Engineer: A tryptophan lodged between two cysteines marks the site on our target, a thioredoxin family protein from Betaproteobacteria.

The target sequence is: MNTLSRVLTGLLFALLSSLGVAQDLPTKFDPHRDAAKDVTTAQSLAKATGRRVLVDVGGEWCVWCRMLDRFIASQPPIRALIDSQYVWVKVNYSPENKNTAVLSRWPKIRGYPYLLVLDGAGKLLHAQGVQGLETETEKEADENYDPDRVMAFLNRYATATSVPAQHY

The binder, a nanobody, starts as: EVQLVESGGGVVQPGGSLRLSCAASGFTFRDSDTAWYRQAAGIERELIASILTRNRTYYVDSVKGRFTISRDNSENTMYLQMNSLRAEDTGLYYCARLENADSFDTYWGQGTLVTVSS

Folding the sequences together gives this model.
């Protein structure tokens, strides 16, 4: 039983690897990338792995984008949920490259970072401004994002009917 | 009209300190999101530190613990205290009022030069 389960898991991973899909998705906002191609790559991976696409629109100029990245890195449960349920793709918006072609497919963005949840076919499921993820009250000078709000957002739009992570 | 004027730059040895100032007119620091950026030769302007409304602060990892951003709302002035300076801190330092939506028209000063050399 365990041998068959491990073989099936290994075959799926090997098939994804044998398709030659080197996942070259950006880890930073990069004006030199073709965001439409990156989103398409993320959609293919999301479809193959049963995940959503999480489009992160912003720029390296954007303090709130940088704060979101640091916040997620500091929150292991949120990182784990993103890694298991989403394909995260950064889409640059800057003077050098506004990525108008890909961004024109979605509602007008009024502030950054802006998060979009797509299915594997590229259909927009949800658009999330940063205001719905920020803390409502000042708790400490360097807090900006609310862990419970971010977790609730991510859980709400995940594809899996999996049991939510236990809080200990 | 918004204007920002940086001052306090200079030449300093490694391990030294400088305090940069940013005087503003046309807006108030109390009600604004503002930041310091740095530009070294041949490199894009990079975010260093920010002070947001409700006194929330952000520092990039390379300066956290060495630099302190602050403001004096009565003088409408923002500061950057830079301690333990290193050669890689050399560059032109700009203060900025941050715009959130659709704007790359962040208001900038002319910059103040910081040179860290032995």
């Amino acid at each position: 039983m365990n041998t068959l389960s491990r073989v099936l898991t290994g075959l799926l991973f090997a098939l994804l690897s044998s398709l030659g899909v080197a996942q070259d998705l950006p880890t930073k906002f990069d004006p030199h990338r073709d965001a439409a191609k990156d989103v398409t790559t993320a959609q293919s991976l999301a479809k193959a792995t049963g995940r959503r696409v999480l489009v992160d629109v912003g720029g390296e100029w954007c303090v709130w984008c940088r704060m979101l990245d640091r916040f997620i890195a500091s929150q292991p449960p949120i990182r784990a949920l993103i890694d298991s349920q989403y394909v995260w793709v950064k889409v640059n918006y800057s003077p050098e490259n506004k990525n108008t072609a890909v961004l024109s497919r979605w509602p007008k963005i009024r502030g950054y970072p802006y998060l979009l949840v797509l299915d594997g076919a590229g259909k927009l499921l949800h658009a999330q401004g940063v205001q719905g993820l920020e803390t409502e009250t000042e708790k400490e000078a360097d807090e900006n994002y609310d862990p419970d709000r971010v977790m609730a957002f991510l859980n709400r739009y995940a594809t899996a009917t999996s049991v939510p992570a236990q809080h200990y | 009209e918004v204007q920002l004027v940086e001052s306090g730059g200079g030449v300093v040895q490694p391990g030294g300190s400088l305090r940069l100032s940013c005087a503003a007119s046309g807006f108030t620091f109390r009600d604004s999101d503002t930041a310091w950026y740095r530009q070294a030769a041949g490199i894009e302007r990079e975010l260093i530190a920010s002070i947001l409304t409700r006194n929330r602060t952000y520092y990039v990892d390379s300066v956290k613990g060495r630099f302190t951003i602050s403001r004096d709302n009565s003088e409408n002035t923002m500061y950057l205290q830079m301690n333990s300076l290193r050669a890689e801190d050399t560059g032109l330092y700009y203060c900025a009022r941050l715009e959130n939506a659709d704007s790359f028209d962040t208001y900038w000063g002319q910059g103040t030069l910081v040179t860290v050399s032995s």

Analyst: All the structures and binding effects here come from computation, not measurement. Numbering runs sequentially along each chain, without an antibody scheme.

Engineer: The first variant changes binder aspartate 33 to tyrosine. In CDR1, the aspartate rests against target Trp64. Is predicted binding stronger or weaker?

Analyst: Far weaker. The variant cannot be placed reliably on the target, so its contacts are unknown. Perhaps the ring is too large to fit beside Trp64.

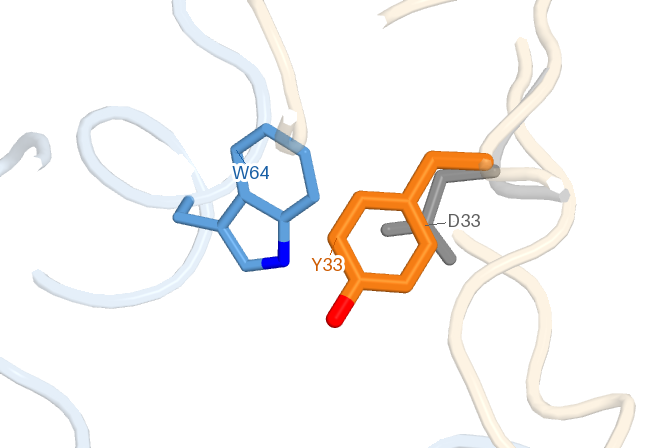
Aspartate 33 to tyrosine, overlaid on the earlier pose near target Trp64, with the old side chain gray, the new one orange and target residues blue. These views use one predicted model apiece and draw its polar contacts as dashes; the text goes by what most predictions agree on, which may be fewer bonds.

Engineer: In CDR2, Tyr58 lies across the target's helical Val63, Arg66, Met67 and Arg70. Summarise the consequence of tyrosine 58 to glutamine.

Analyst: Greatly reduced predicted binding. Glutamine touches Met67 and hydrogen bonds to Arg70, but the binder shifts and loses other contacts, including its Asp33 against target Trp64. The broad ring probably seats CDR2 on the helix.

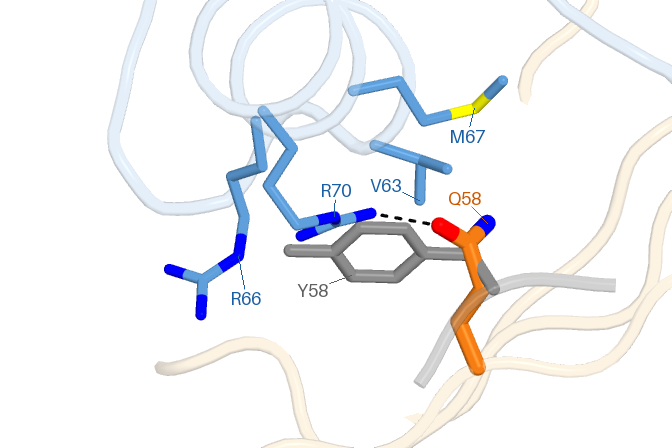
Tyrosine 58 to glutamine, with target Val63, Arg66, Met67 and Arg70.

Engineer: In CDR3, Glu99 grazes target Trp61 and Ser103 has no steady contact. Could glutamate 99 to asparagine with serine 103 to proline boost affinity?

Analyst: Yes, predicted binding improves, and this becomes the parent sequence for further variants. Pro103 settles against target Trp61 and Tyr93, Asn99 brushes both tryptophans, and binder Asn100 gains a backbone-to-backbone hydrogen bond with target Tyr112. Proline may stiffen the loop, but the pair leaves the credit unassigned.

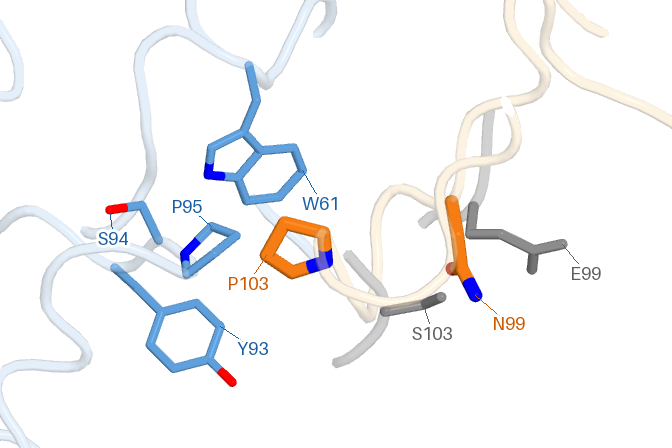
Serine 103 to proline and glutamate 99 to asparagine, with target Trp61, Tyr93, Ser94 and Pro95.

Engineer: Asp105 in CDR3 has no lasting target contact. Pick the word for aspartate 105 to lysine: stronger or weaker?

Analyst: Neither; predicted binding is about equal, so the parent sequence stays. Lysine finds no partner either, which may explain why reversing the charge matters so little.

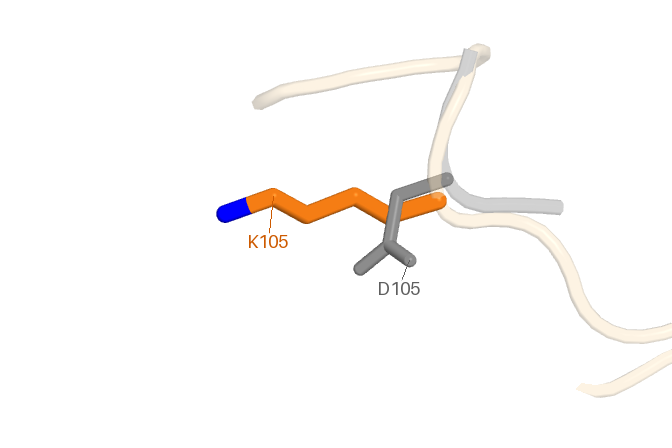
Aspartate 105 to lysine, with no target residue near enough to draw.

Engineer: Arg56 in CDR2 hydrogen bonds to the backbone of target Thr137. Sum up arginine 56 to asparagine.

Analyst: Essentially unaltered binding is predicted, and arginine stays. Asparagine only skims the target, while binder Arg54 gains a hydrogen bond to the backbone of target Thr135, possibly compensating.

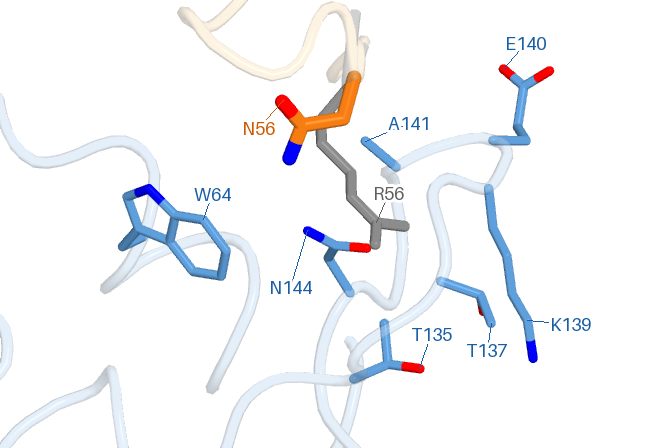
Arginine 56 to asparagine, with target residues including Thr135, Thr137, Ala141 and Asn144.

Engineer: Ala101 in CDR3 lightly touches target Arg110, Gly111 and Tyr112. Could alanine 101 to valine boost binding?

Analyst: No, modelled binding stays level, and alanine is kept. Valine leans on Arg110, but binder Phe104 leaves target Tyr93, so there may be little net gain.

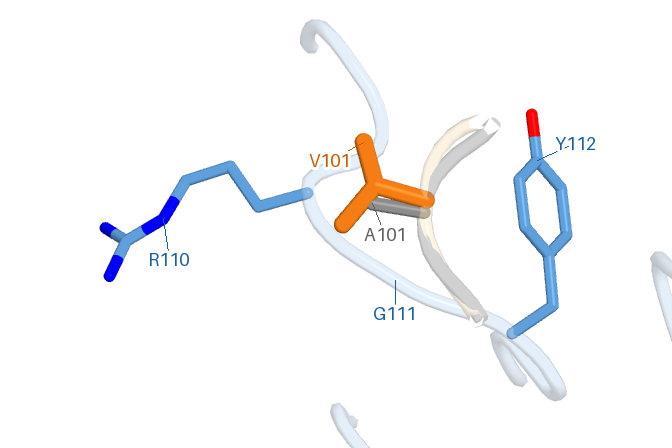
Alanine 101 to valine, with target Arg110, Gly111 and Tyr112.

Engineer: Take leucine 52 to phenylalanine with asparagine 100 to phenylalanine. Leu52 in CDR2 contacts target Trp64 and Met67; Asn100 in CDR3 contacts Trp64 and pairs backbones with target Tyr112. Stronger or weaker?

Analyst: Weaker, by prediction. The rings keep those contacts, with Phe52 adding target Val63 and Phe100 adding target Gly111, yet binder Ser50, Tyr58 and Phe104 each lose a contact. Extra bulk at either position may displace neighbours.

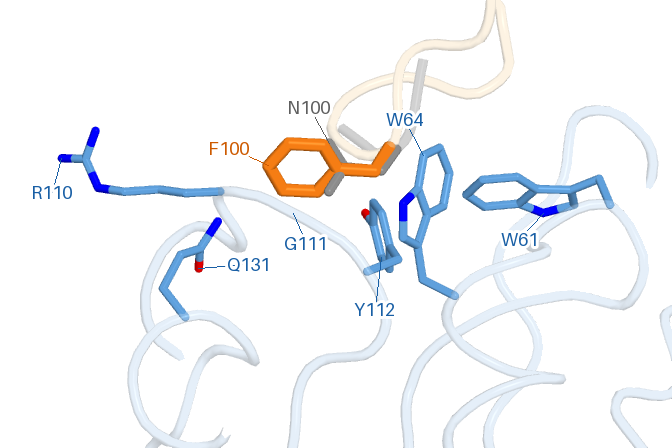
Asparagine 100 to phenylalanine, with target residues including Trp61, Trp64, Gly111 and Tyr112.

Engineer: Summarise leucine 52 to glycine, which removes that side chain from target Trp64 and Met67.

Analyst: Reduced predicted binding. Glycine makes no steady contact, and binder Asp33 and Leu98 also come away from Trp64. Leucine seems to help enclose the tryptophan without crowding it.

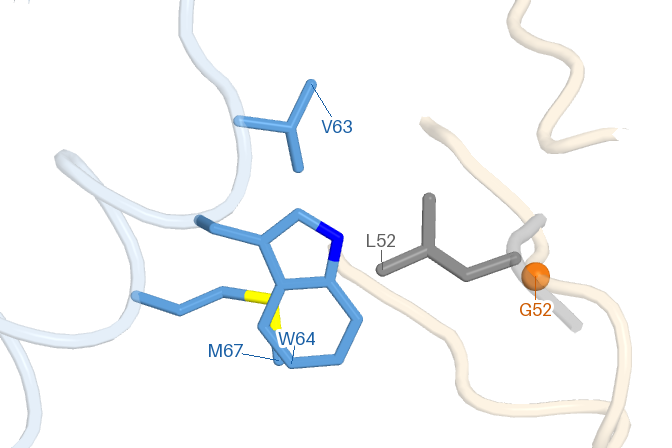
Leucine 52 to glycine, with target Val63, Trp64 and Met67.

Engineer: Could aspartate 33 to glutamine with asparagine 100 to serine raise affinity? Both original residues touch target Trp64, and Asn100 has its backbone bond to target Tyr112.

Analyst: No, binding is expected to fall. Gln33 has no stable contact, and Ser100 merely brushes target Trp61, Gly111 and Tyr112. Poorer packing around Trp64 is a plausible cause, though either substitution could be responsible.

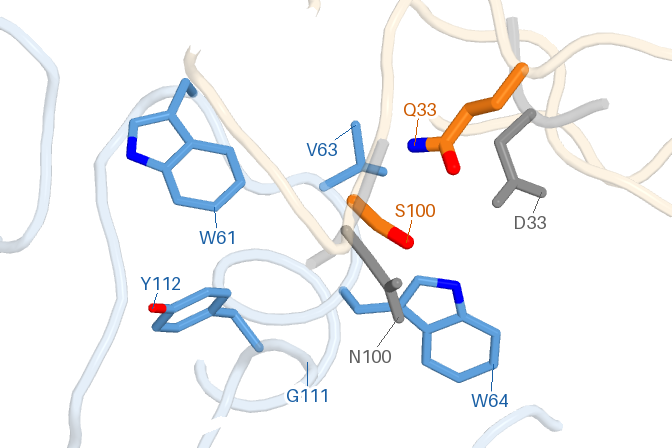
Asparagine 100 to serine and aspartate 33 to glutamine, with target residues including Trp61, Trp64 and Tyr112.

Engineer: Ser50 in CDR2 sits against target Val63. Is serine 50 to phenylalanine stronger or weaker?

Analyst: Weaker in the prediction. The ring reaches both Val63 and target Met67, but binder Tyr58 loses Val63. It probably competes for surface that the tyrosine already covers well.

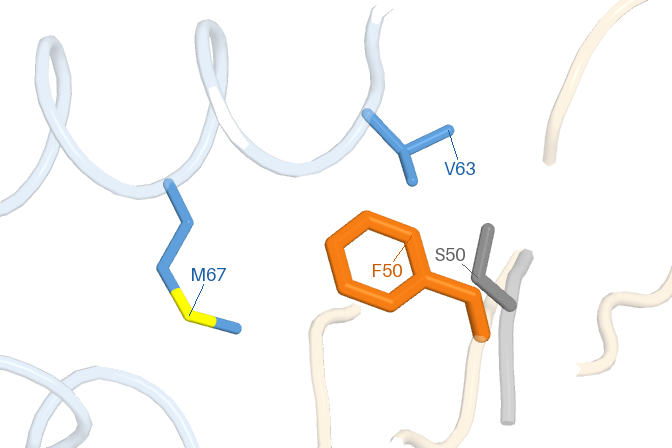
Serine 50 to phenylalanine, with target Val63 and Met67.

Engineer: Phe104 in CDR3 rests on the target loop bearing Tyr93, Pro95 and Lys98. What is the consequence of phenylalanine 104 to glutamate?

Analyst: Enhanced predicted binding, so it joins the parent sequence. Glutamate keeps Pro95 and forms a salt bridge with Lys98, suggesting that this spot suits a complementary charge better than a ring. Elsewhere, binder Asp33 and Arg54 gain hydrogen bonds to target Trp64 and Thr135 respectively, and binder Arg56 gains a salt bridge with target Glu134.

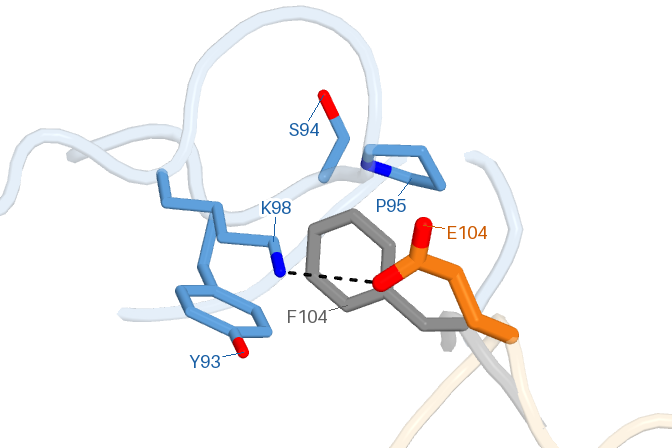
Phenylalanine 104 to glutamate, with target Tyr93, Ser94, Pro95 and Lys98.

Engineer: Binder Asn99 only grazes target Trp61 and Trp64. Could reverting asparagine 99 to glutamate boost binding?

Analyst: No, computed binding drops. Glutamate just skims Trp61, and although binder Tyr37 and Asn100 gain contacts, those three new bonds from Asp33, Arg54 and Arg56 disappear. Asparagine is therefore favored in this background, probably through an indirect effect on how the binder sits.

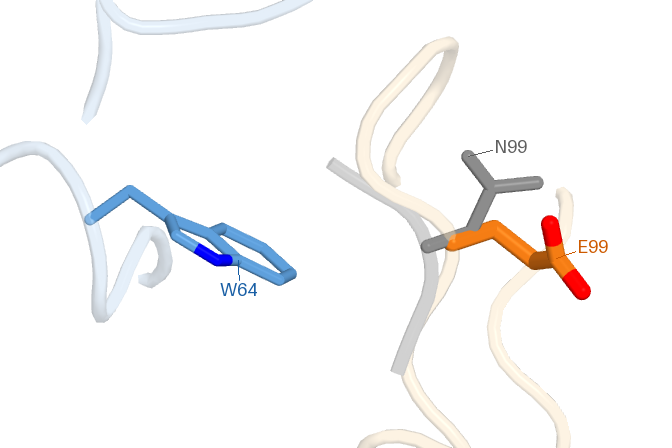
Asparagine 99 to glutamate, with target Trp64.

Engineer: Consider asparagine 100 to aspartate with proline 103 to serine. Asn100 engages target Trp64 and Tyr112, while Pro103 meets target Trp61 and Pro95. Stronger or weaker?

Analyst: Far weaker, as modelled. Asp100 loses Trp64 and the backbone bond, Ser103 keeps only Trp61, and binder Asp33 and Leu98 also leave Trp64. The added charge, a looser loop or both may unsettle CDR3.

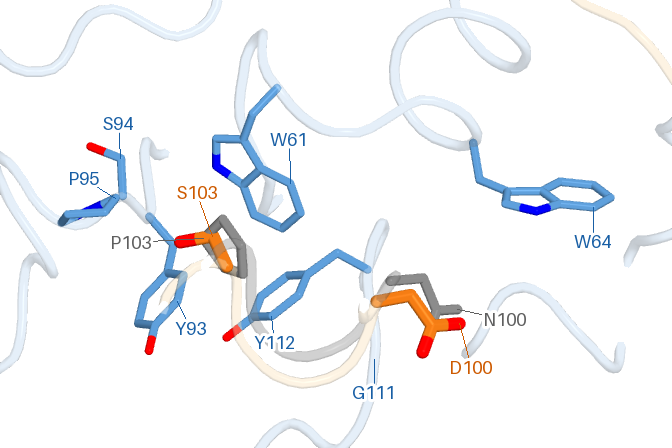
Proline 103 to serine and asparagine 100 to aspartate, with target residues including Trp61, Trp64, Pro95 and Tyr112.

Engineer: In CDR3, Leu98 lies against target Trp64, and Pro103 against target Trp61 and Pro95. Summarise leucine 98 to asparagine with proline 103 to glutamate.

Analyst: Sharply reduced predicted binding. Asn98 only brushes target Trp61, Cys62 and Val63, and Glu103 finds no steady partner. Polar side chains seem poor replacements for nonpolar ones against these tryptophans, though the two effects cannot be separated.

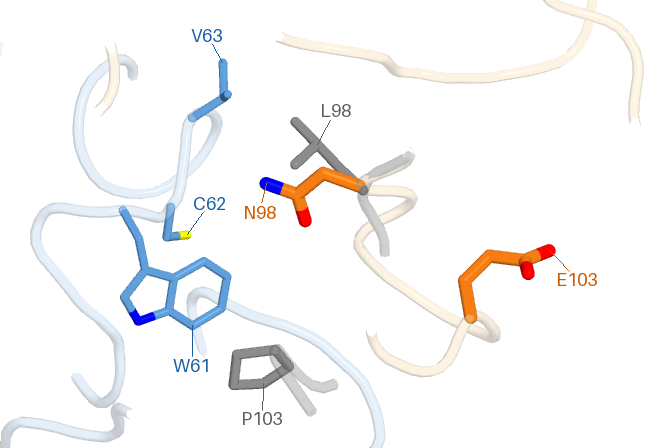
Proline 103 to glutamate and leucine 98 to asparagine, with the old binder overlaid on the new pose near target Trp61, Cys62 and Val63.

Engineer: In CDR2, Leu52 now contacts target Met67, and the Tyr59 backbone hydrogen bonds to target Arg70. Could leucine 52 to lysine with tyrosine 59 to glutamine improve affinity?

Analyst: No, the prediction is weaker binding. Gln59 keeps the backbone bond, while Lys52 trades Met67 for target Trp64 and a salt bridge with target Glu134. Binder Arg54 and Arg56 lose contacts with target Glu138 and Asn144, which may outweigh the bridge, but neither substitution is tested alone.

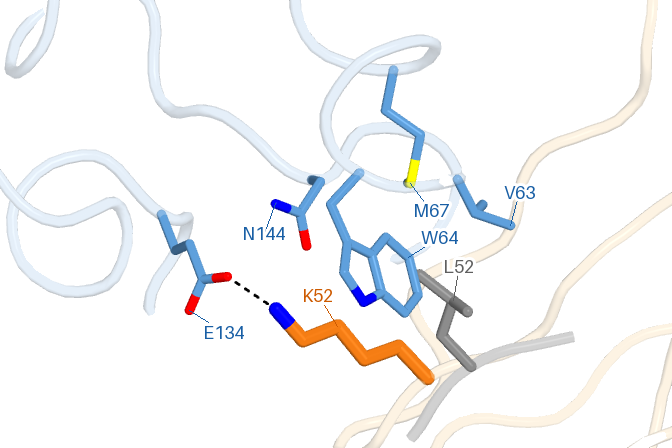
Leucine 52 to lysine, with target Val63, Trp64, Met67, Glu134 and Asn144.

Engineer: Thr106 in CDR3 makes no steady target contact. Which word fits threonine 106 to tyrosine, stronger or weaker?

Analyst: Stronger, by prediction, and it enters the parent sequence. Tyrosine lies against target Trp61 and hydrogen bonds to its backbone. The longer side chain apparently spans a gap without costing contacts elsewhere.

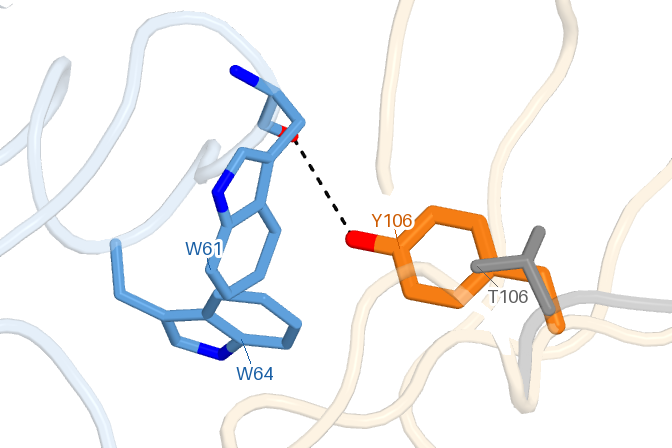
Threonine 106 to tyrosine, with target Trp61 and Trp64.

Engineer: Thr57 in CDR2 hydrogen bonds to target Asp142. Sum up threonine 57 to lysine.

Analyst: Predicted binding is about unchanged, so threonine stays. Lysine only grazes that acidic loop and forms no salt bridge. A new hydrogen bond from binder Asn55 to target Glu140 may offset the lost one.

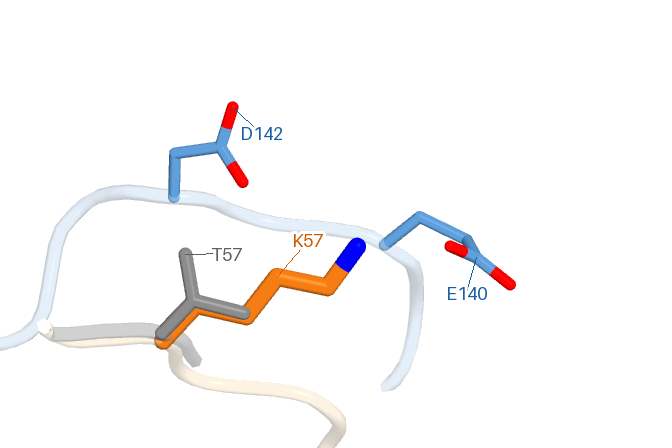
Threonine 57 to lysine, with target Glu140 and Asp142.

Engineer: Which design comes out best overall?

Analyst: The one combining glutamate 99 to asparagine, serine 103 to proline, phenylalanine 104 to glutamate and threonine 106 to tyrosine, all in CDR3. Its predicted binding is far better than the start's, and its interface is modelled with confidence.

Its sequence is: EVQLVESGGGVVQPGGSLRLSCAASGFTFRDSDTAWYRQAAGIERELIASILTRNRTYYVDSVKGRFTISRDNSENTMYLQMNSLRAEDTGLYYCARLNNADPEDYYWGQGTLVTVSS

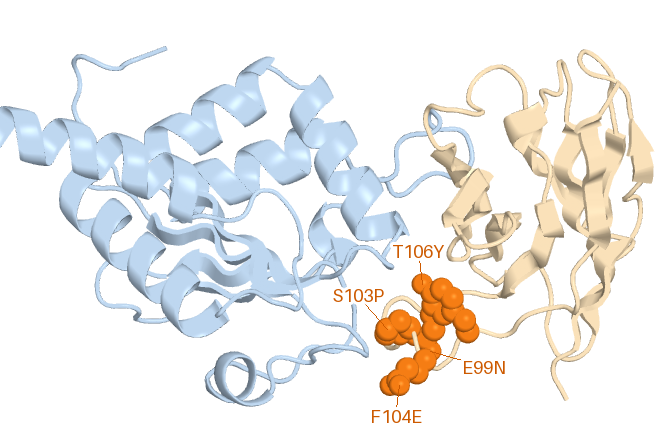
The whole final complex, with the target pale blue, the binder pale orange and side chains that differ from the start as orange spheres.

Engineer: What does this target want from a binder?

Analyst: The predictions favor a close fit around its two tryptophans. Binder Asp33, Leu98 and Asn100 surround target Trp64, with Asn100 also pairing backbones with target Tyr112. Target Trp61 takes the rings of binder Pro103 and Tyr106. Nearby, the binder does better with neutral asparagine than glutamate at 99, and with an acid at 104 facing target Lys98.

Along the target helix, they favor aromatic Tyr58, medium-sized nonpolar Leu52 and small Ser50 on the binder. Framework Leu47 and Asp61 add packing and a salt bridge there, though no variant tests them. Binder positions 56, 57, 101 and 105 tolerate the substitutions tried, without gain.

They weigh against large rings at binder positions 33 and 50, stripping the side chain from 52, and giving up the ring at 58. Replacing Leu98, Asn100 or Pro103 also looks risky, although that evidence comes from paired substitutions. An added contact is best judged alongside what its neighbours lose.